Scientist: The surface to be bound is awkward chemically. Acidic side chains sit right beside greasy ones, with a few lysines at the edges, so a binder has to bury oil and answer charge within a small area. The target is a winged helix DNA-binding protein.
Target sequence: MTLNWGLVGYVKRSKNRQQVLRILSIPLSPSDIAKKLKISLTHASKIIRELNAKGLVKCLNEELKVGRIYQKNKVADEILDYLSKTDK
The binder is a minibinder of 67 residues.
Starting design: SSPKAKQLEARIKSIKKQIKLIKAKIKELEAQPPSEENEAHKRQLEKILKRLKKLLKKVKKKKAKAS

Co-folded model of the target and the binder:
């Protein structure tokens, strides 16, 4: 089990990335994320796109062009767990 | 088979994988105690599942015509 330290730093540098990953323990749309975090839909969509490109979240219904939902993967779980232990 | 038919077959496989993932998530929610939040989430997933099944039928018909 080996953490990607580049990804750890990527997540550590942004509270918004951490917050989005925490709530993606269940599958959510960018609209749901925007509502829960009280940020714009545009901002939530950008964060999700970046996290997806980094391999930290997965779209569960990629073949549909609307109503896409995302969930964090096990790598993201490991990064958040590590950060919770070291950010005190 | 034609290049179009191969592309459509890859989409069919992708859609089937997504259907399997959504079904698994619905089953996880059904195993949890009932709540308004869980039922609303289950209804959202069921709507997505219906859309994926409809898309699957459409893509299968397109592949059959491209063969």
């Amino acid at each position: 089990m080996t953490l990607n330290w580049g990804l750890v730093g990527y997540v550590k540098r942004s509270k918004n990335r951490q917050q989005v990953l925490r709530i993606l323990s269940i599958p959510l749309s960018p609209s749901d994320i925007a509502k829960k975090l009280k940020i714009s839909l545009t901002h939530a969509s950008k964060i999700i796109r970046e996290l997806n490109a980094k391999g930290l979240v997965k779209c569960l219904n990629e073949e549909l062009k609307v109503g896409r939902i995302y969930q964090k993967n096990k790598v993201a779980d490991e990064i958040l767990d590590y950060l919770s232990k070291t950010d005190k | 088979s034609s290049p179009k038919a191969k592309q459509l077959e890859a989409r069919i496989k992708s859609i089937k994988k997504q259907i399997k993932l959504i079904k698994a998530k619905i089953k996880e929610l059904e195993a949890q105690p009932p709540s308004e939040e869980n039922e609303a989430h289950k209804r959202q997933l069921e709507k997505i599942l219906k859309r994926l099944k409809k898309l699957l039928k459409k893509v299968k018909k397109k592949k059959a015509k491209a063969s």

Colleague: Two binder helices cover the site. Helix 1 runs along target Leu60, Asn61, Glu62 and Glu63, while helix 2 reaches target Pro27, Ile69 and Leu64. One caution: the structures and the shifts in binding alike come from a prediction model's calculations, and no experiment has tested them.

Scientist: The starting design is the first reference. The first step is R11K. Arg11, on helix 1, forms a salt bridge with target Glu63. Does lysine do the same job?

Colleague: Not fully. The change makes a poorer predicted binder, so Arg11 stays. Lys11 still forms the salt bridge with Glu63, so the listed contacts don't explain the loss. Perhaps arginine's broader charged group suits the spot better.

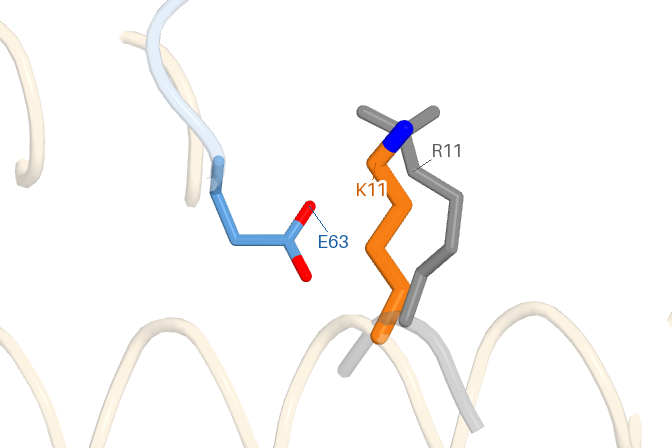
Close-up of R11K beside target Glu63, with the old side chain in gray, the new one in orange and the target in blue. Throughout, dashed lines are the polar contacts of just the one model drawn; the text follows the consensus of the predictions, so the two can differ.

Scientist: Now a pair on helix 1, K17P with L21N. Lys17 has no steady contact with the target, and Leu21 only grazes target Lys58.

Colleague: The pair is expected to hurt, and the reference is unchanged. Pro17 touches nothing on the target, and Asn21 loses even the slight contact with Lys58. Proline tends to disrupt a helix, which may matter more than either contact, but the two changes can't be separated here.

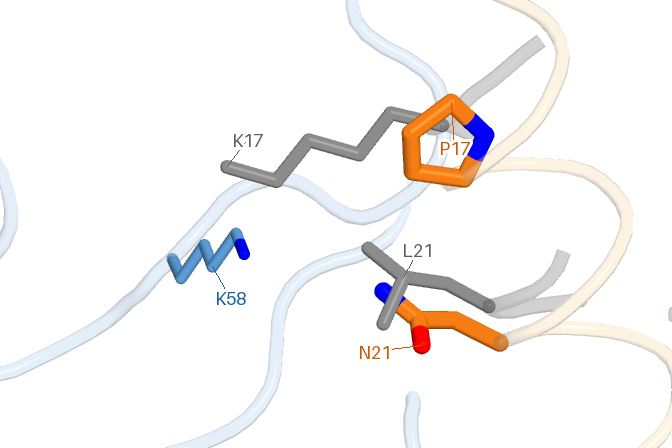
Close-up of K17P and L21N near target Lys58.

Scientist: Over to helix 2, with I48V and R51L together. Ile48 packs against target Asn61 and Ile69, and Arg51 lies against target Leu64.

Colleague: Here the predicted loss is large. The model no longer settles on a believable way for the two proteins to dock, so there are no new contacts to read. Valine is only slightly smaller than isoleucine, whereas R51L removes a charge, but the step doesn't show which change is responsible. Both original residues stay.

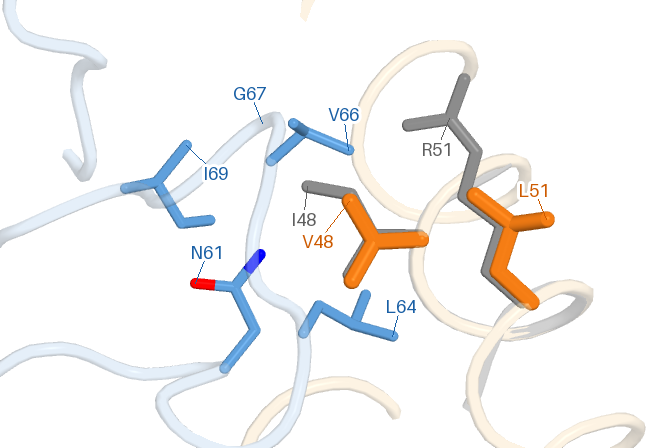
I48V and R51L laid onto the earlier design's pose, with target Asn61, Leu64, Val66, Gly67 and Ile69.

Scientist: Q18R is a single change at the middle of helix 1. Gln18 packs against target Leu60, Asn61, Glu62 and Glu63, and its side chain hydrogen-bonds to the backbone of both glutamates.

Colleague: Arginine is expected to hurt badly, and again no trustworthy docking emerges. One might expect a positive charge to be welcome near two glutamates. A plausible reason for the failure is size: arginine is longer than glutamine, and this spot is closely packed. Gln18 is kept.

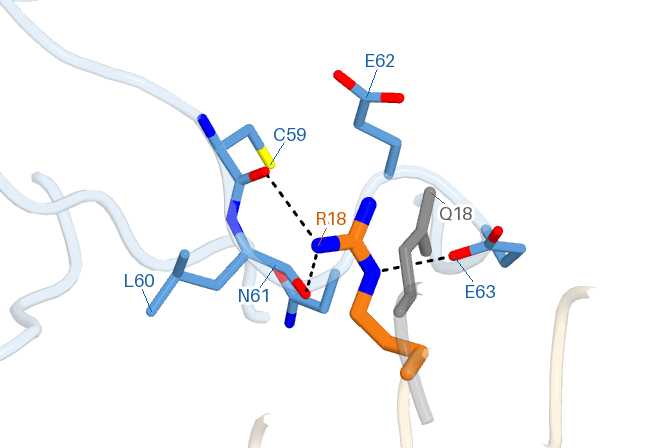
Close-up of Q18R with target Cys59, Leu60, Asn61, Glu62 and Glu63.

Scientist: The next step pairs S14R with K25A. Ser14 packs on target Glu63 and hydrogen-bonds to it. Lys25 packs on target Pro27 and Leu60 and hydrogen-bonds to target Gln71.

Colleague: Together they give a better predicted binder, so both changes enter the reference. Arg14 keeps its packing on Glu63 and adds a salt bridge, as expected of opposite charges. Ala25 keeps only the contact with Pro27, while nearby Leu21 now packs on Lys58. The gain belongs to the pair, since neither change is tested alone.

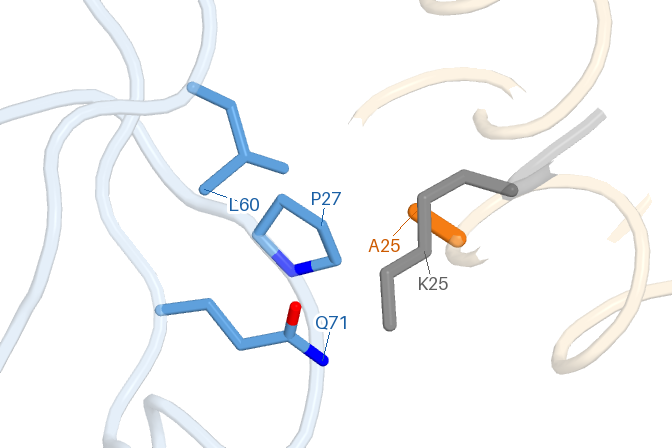
Close-up of K25A with target Pro27, Leu60 and Gln71.

Scientist: From that new reference, Q44R on helix 2. Gln44 comes only marginally close to target Asp32 and Ile69.

Colleague: This one is predicted to bind better, and Arg44 joins the reference. It forms a salt bridge with Asp32, where glutamine had no charge to offer. His41 gives up its hydrogen bond to the backbone of Pro27, a cost the new charge pair probably outweighs.

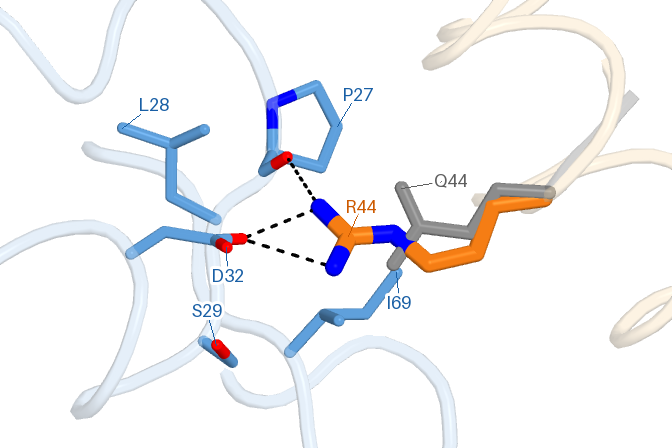
Close-up of Q44R with target Pro27, Leu28, Ser29, Asp32 and Ile69.

Scientist: Back to position 18, now with Q18M, alongside Q32N in the loop between the helices. Gln18 has the packing and backbone hydrogen bonds described before, and Gln32 has a faint contact with target Ile26.

Colleague: The pair is a much poorer predicted binder, and neither change is kept. Met18 still packs on the same four residues but makes no hydrogen bonds, because its side chain is not suited to them. Asn32 loses touch with Ile26, and Arg14 no longer packs on Glu63. The missing hydrogen bonds are a likely part of the cost, though Q32N may contribute.

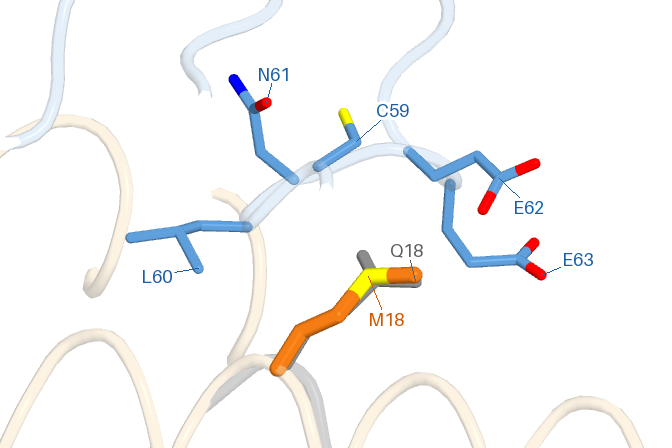
Close-up of Q18M with target Cys59, Leu60, Asn61, Glu62 and Glu63.

Scientist: L29I swaps one greasy residue for another of the same size. Leu29, near the end of helix 1, packs on target Ile26.

Colleague: Predicted binding hardly moves, and the reference keeps Leu29. Ile29 has no steady contact with the target, so the packing on Ile26 disappears at little apparent cost. That contact may simply be a minor one.

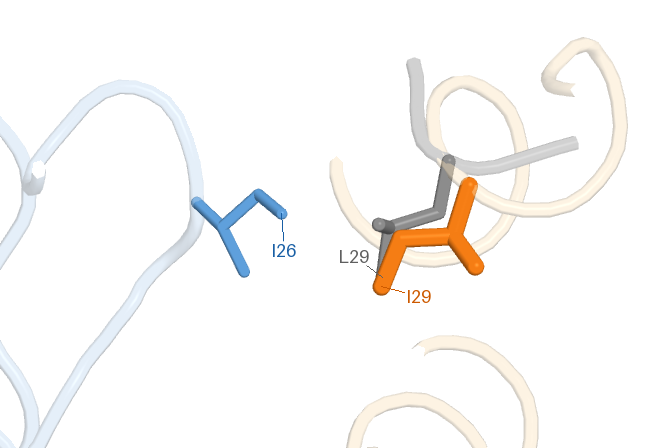
Close-up of L29I beside target Ile26.

Scientist: Position 11 again, this time R11N. Arg11 still holds its salt bridge with target Glu63.

Colleague: Asparagine is expected to hurt severely, so Arg11 remains. Asn11 is short and uncharged, and it makes only slight contact with Glu63. His41 regains its hydrogen bond to the backbone of Pro27, but that doesn't rescue the design. Losing the charge pair is the likely reason, and the drop is larger than with lysine, which kept that pair.

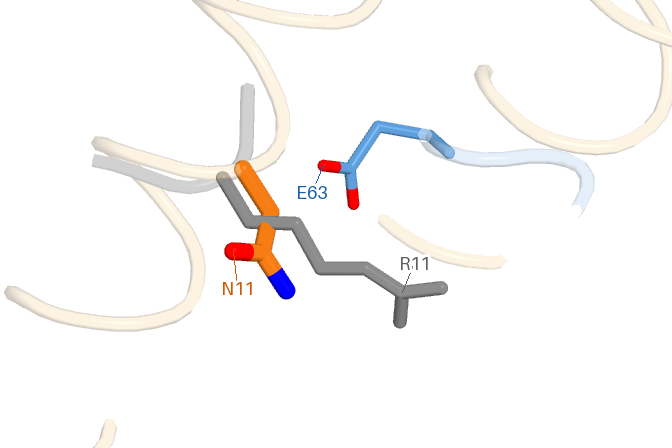
Close-up of R11N beside target Glu63.

Scientist: Next come K17E and Q32M. Lys17 has no steady target contact, and Gln32 barely reaches target Ile26.

Colleague: The result is a better predicted binder, and both changes move into the reference. Met32 now packs on Ile26, a sensible match of greasy with greasy. Glu17 still has no steady target contact, so its share of the gain is unknown.

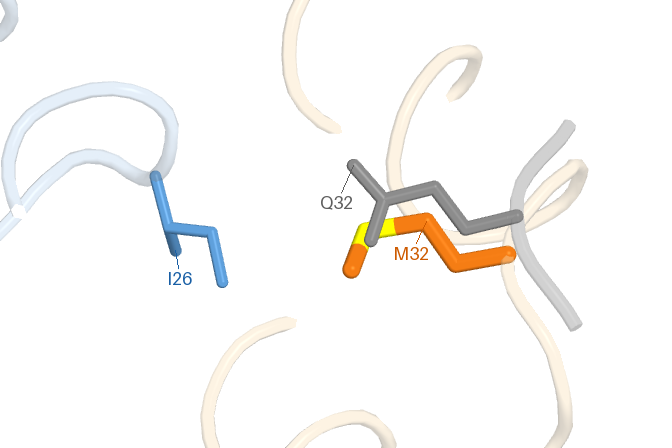
Close-up of Q32M beside target Ile26.

Scientist: Then Q18E with P34A. Gln18 packs on target Leu60, Asn61, Glu62 and Glu63 and hydrogen-bonds to the backbone of the two glutamates. Pro34, in the loop, touches nothing steadily. A negative charge beside Glu63 sounds risky.

Colleague: Yet the pair is predicted to bind about as well as the reference, which stays put. Glu18 keeps all the packing and both backbone hydrogen bonds, and Arg11 adds a hydrogen bond to the backbone of Glu63. Those contacts may offset the like charge near Glu63. Ala34 makes no steady contact either.

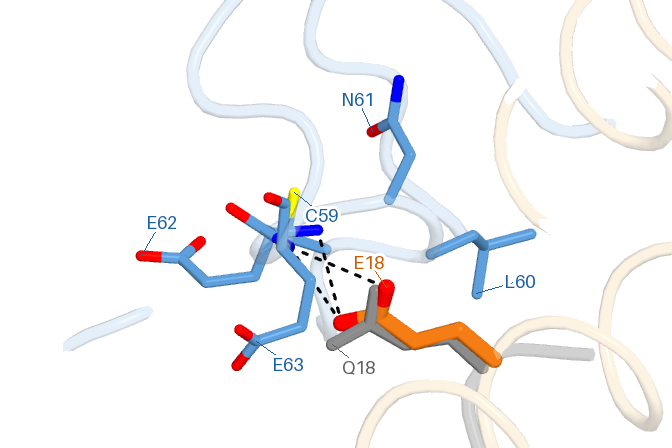
Close-up of Q18E with target Cys59, Leu60, Asn61, Glu62 and Glu63.

Scientist: On helix 2, R51Q and L55K. Arg51 packs on target Leu64, and Leu55 packs on target Glu63.

Colleague: That pair is a poorer predicted binder and is not adopted. Gln51 still packs on Leu64, but Lys55 only skims Glu63 and Leu64, and Leu29 loses Ile26. The weaker contact at position 55 may contribute, as may the charge lost at 51, and this step can't tell them apart.

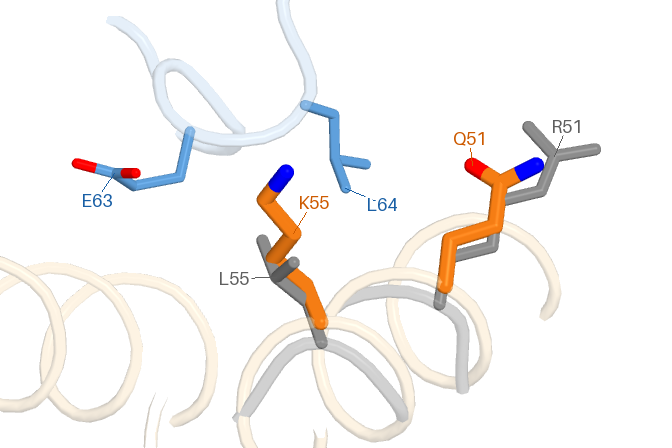
Close-up of R51Q and L55K with target Glu63 and Leu64.

Scientist: Q18E by itself would show whether the proline change was masking anything. Gln18 has the same contacts as before.

Colleague: Alone, it also leaves predicted binding about level, and Gln18 is retained. Glu18 repeats the packing and the backbone hydrogen bonds, still with its charge close to Glu63. Arg11 again hydrogen-bonds to the backbone of Glu63, and Leu55 now packs on Leu64. Glutamate seems able to stand in for glutamine because it can still accept those interactions.

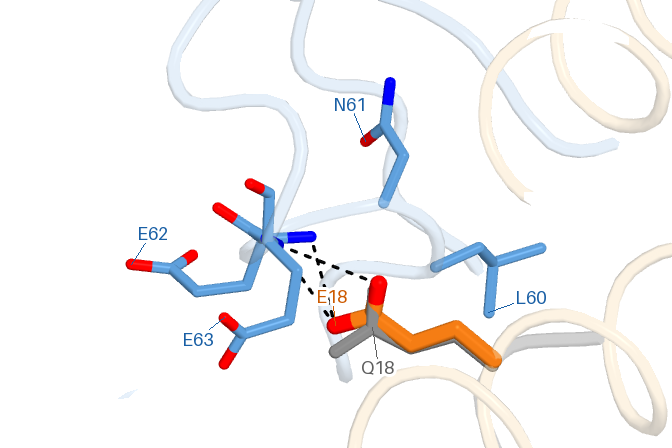
Close-up of Q18E with target Leu60, Asn61, Glu62 and Glu63.

Scientist: A25L goes with R51L. Ala25 packs on target Pro27, and Arg51 on target Leu64. Would more greasy surface help?

Colleague: No, the step is expected to hurt a great deal, and the reference stands. Leu25 and Leu51 keep the contacts of the residues they replace, but Leu21 and Ile22 both lose their packing on Leu60, and Glu28 loses its hydrogen bond to Gln71. Leucine is much bulkier than alanine and may push helix 1 away, although R51L could share the blame.

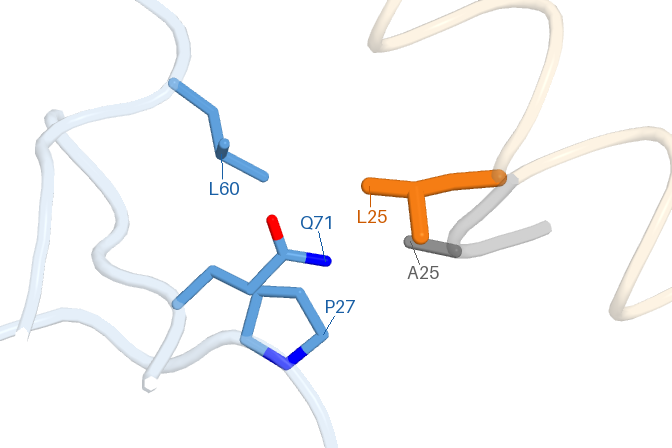
Close-up of A25L with target Pro27, Leu60 and Gln71.

Scientist: Q18E once more, now with S67Q at the binder's tail. Gln18's contacts are unchanged, and Ser67 has no steady contact.

Colleague: Again there is no real shift in predicted binding, and neither change is taken up. Glu18 holds the same packing and backbone hydrogen bonds, and Gln67 touches nothing steadily. A tail residue away from the target would be expected to matter little.

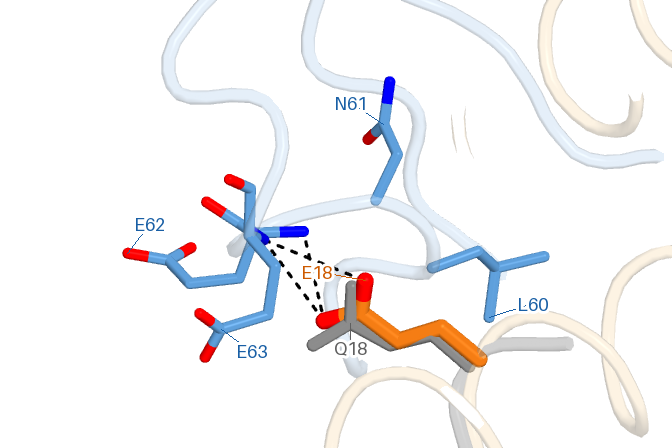
Close-up of Q18E from the step with S67Q, showing target Leu60, Asn61, Glu62 and Glu63.

Scientist: I22V and E37K come together. Ile22 packs on target Leu60, and Glu37, on helix 2, forms a salt bridge with target Lys36.

Colleague: Predicted binding stays about the same, so the reference does too. Val22 still packs on Leu60. Lys37 has no steady contact, so the salt bridge is gone, and Leu21 stops packing on Leu60. The contacts alone would suggest a loss, and they don't explain why none appears.

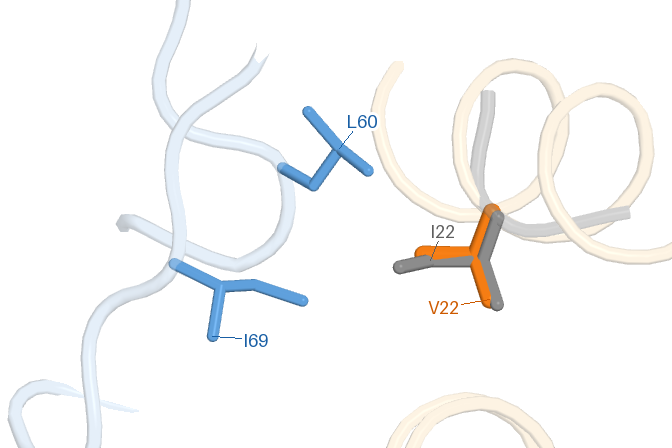
Close-up of I22V with target Leu60 and Ile69.

Scientist: L21D and L55R both replace leucine with charge. Leu21 packs on target Lys58 and Leu60, and Leu55 on target Glu63.

Colleague: The model sees little difference overall, and both leucines stay. Asp21 forms a salt bridge with Lys58 and still packs on Leu60. Arg55 hydrogen-bonds to the backbone of Glu63 and packs on Leu64. New polar contacts probably make up for the lost greasy ones.

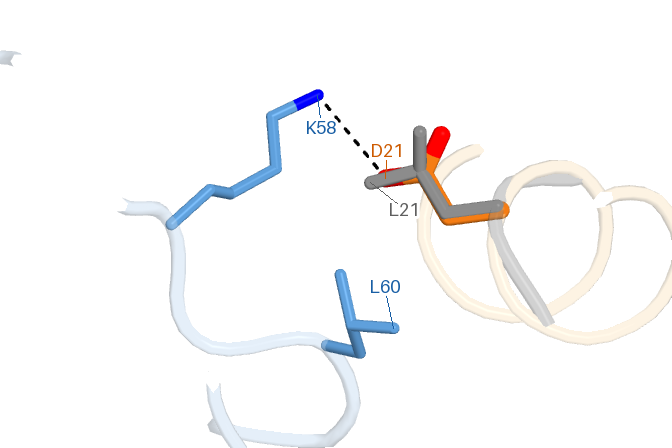
Close-up of L21D with target Lys58 and Leu60.

Scientist: L45K and I48T put polar residues on the inner face of helix 2. Leu45 packs on target Pro27, and Ile48 on target Ile69.

Colleague: This pair is a far poorer predicted binder, and the reference is left alone. Lys45 packs on Pro27 and Ile69 and hydrogen-bonds to the backbone of Pro27, while Thr48 touches Asn61 instead of Ile69. Ile22 picks up Ile69, but Glu28 loses its hydrogen bond to Gln71. Swapping greasy side chains for polar ones here is the likely trouble, without saying which swap matters more.

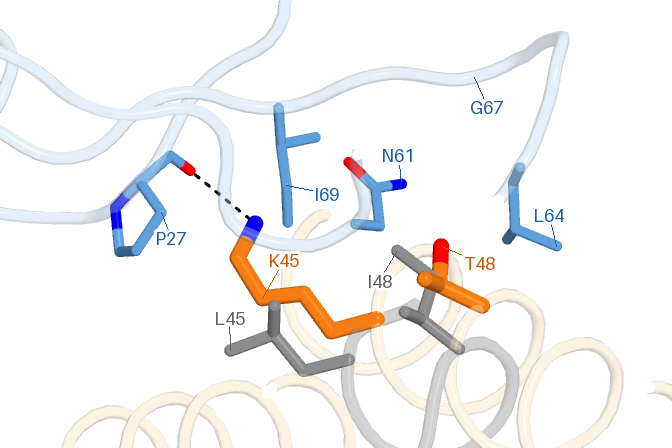
Close-up of L45K and I48T with target Pro27, Asn61, Leu64, Gly67 and Ile69.

Scientist: L21Q and R44L are next. Leu21 packs on target Lys58 and Leu60. Arg44 has its salt bridge with target Asp32 and also hydrogen-bonds to the backbone of target Pro27.

Colleague: They make a poorer predicted binder and are not carried forward. Gln21 keeps both of its contacts, but Leu44 has none that is steady. His41 recovers its hydrogen bond to the backbone of Pro27, while Leu29 and Met32 both lose Ile26. Loss of the charge pair with Asp32 is the likelier cause, though the changes came together.

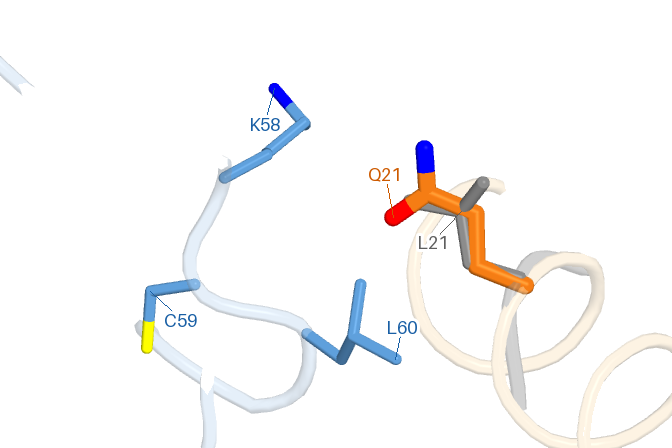
Close-up of L21Q with target Lys58, Cys59 and Leu60.

Scientist: Where does the reference end up?

Colleague: The best design is the one carrying S14R, K17E, K25A, Q32M and Q44R, and its predicted improvement over the starting design is large.
Final design: SSPKAKQLEARIKRIKEQIKLIKAAIKELEAMPPSEENEAHKRRLEKILKRLKKLLKKVKKKKAKAS

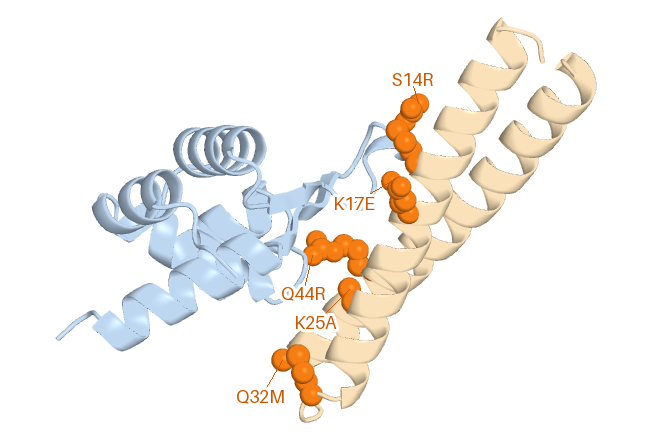
The whole final complex, with the target in pale blue, the binder in pale orange and the side chains that differ from the start as orange spheres.

Scientist: So what does this target want from a binder?

Colleague: The predictions favor positive charge facing its acidic residues. Arg11 answers Glu63, and there lysine is poorer and asparagine much poorer. Arg44 answers Asp32, the clearest single gain. Arg14 also pairs with Glu63, but it arrived with K25A, so its own worth is unsettled.

Scientist: And between the charges?

Colleague: Position 18 favors a side chain that packs and also hydrogen-bonds to the backbone of Glu62 and Glu63. Glutamine and glutamate both manage it; arginine is strongly disfavored, and so is methionine, though that was tested only alongside Q32N. On helix 2, greasy residues at 45 and 48 look important against Pro27 and Ile69, and arginine at 51 looks worth keeping, but all three were changed only in pairs. Met32 suits Ile26, again with a partner change.

Scientist: What should be avoided, and where is there freedom?

Colleague: Avoid proline within helix 1, and be wary of bulk at position 25, where alanine sits in the best design; both warnings come from paired changes. Position 29 accepts isoleucine, and valine at 22 or aspartate at 21 costs little in the combinations tried. The model's preference, then, is for arginines placed opposite acids, greasy residues over Pro27 and Ile69, and a close-fitting hydrogen-bonding residue at the center of helix 1.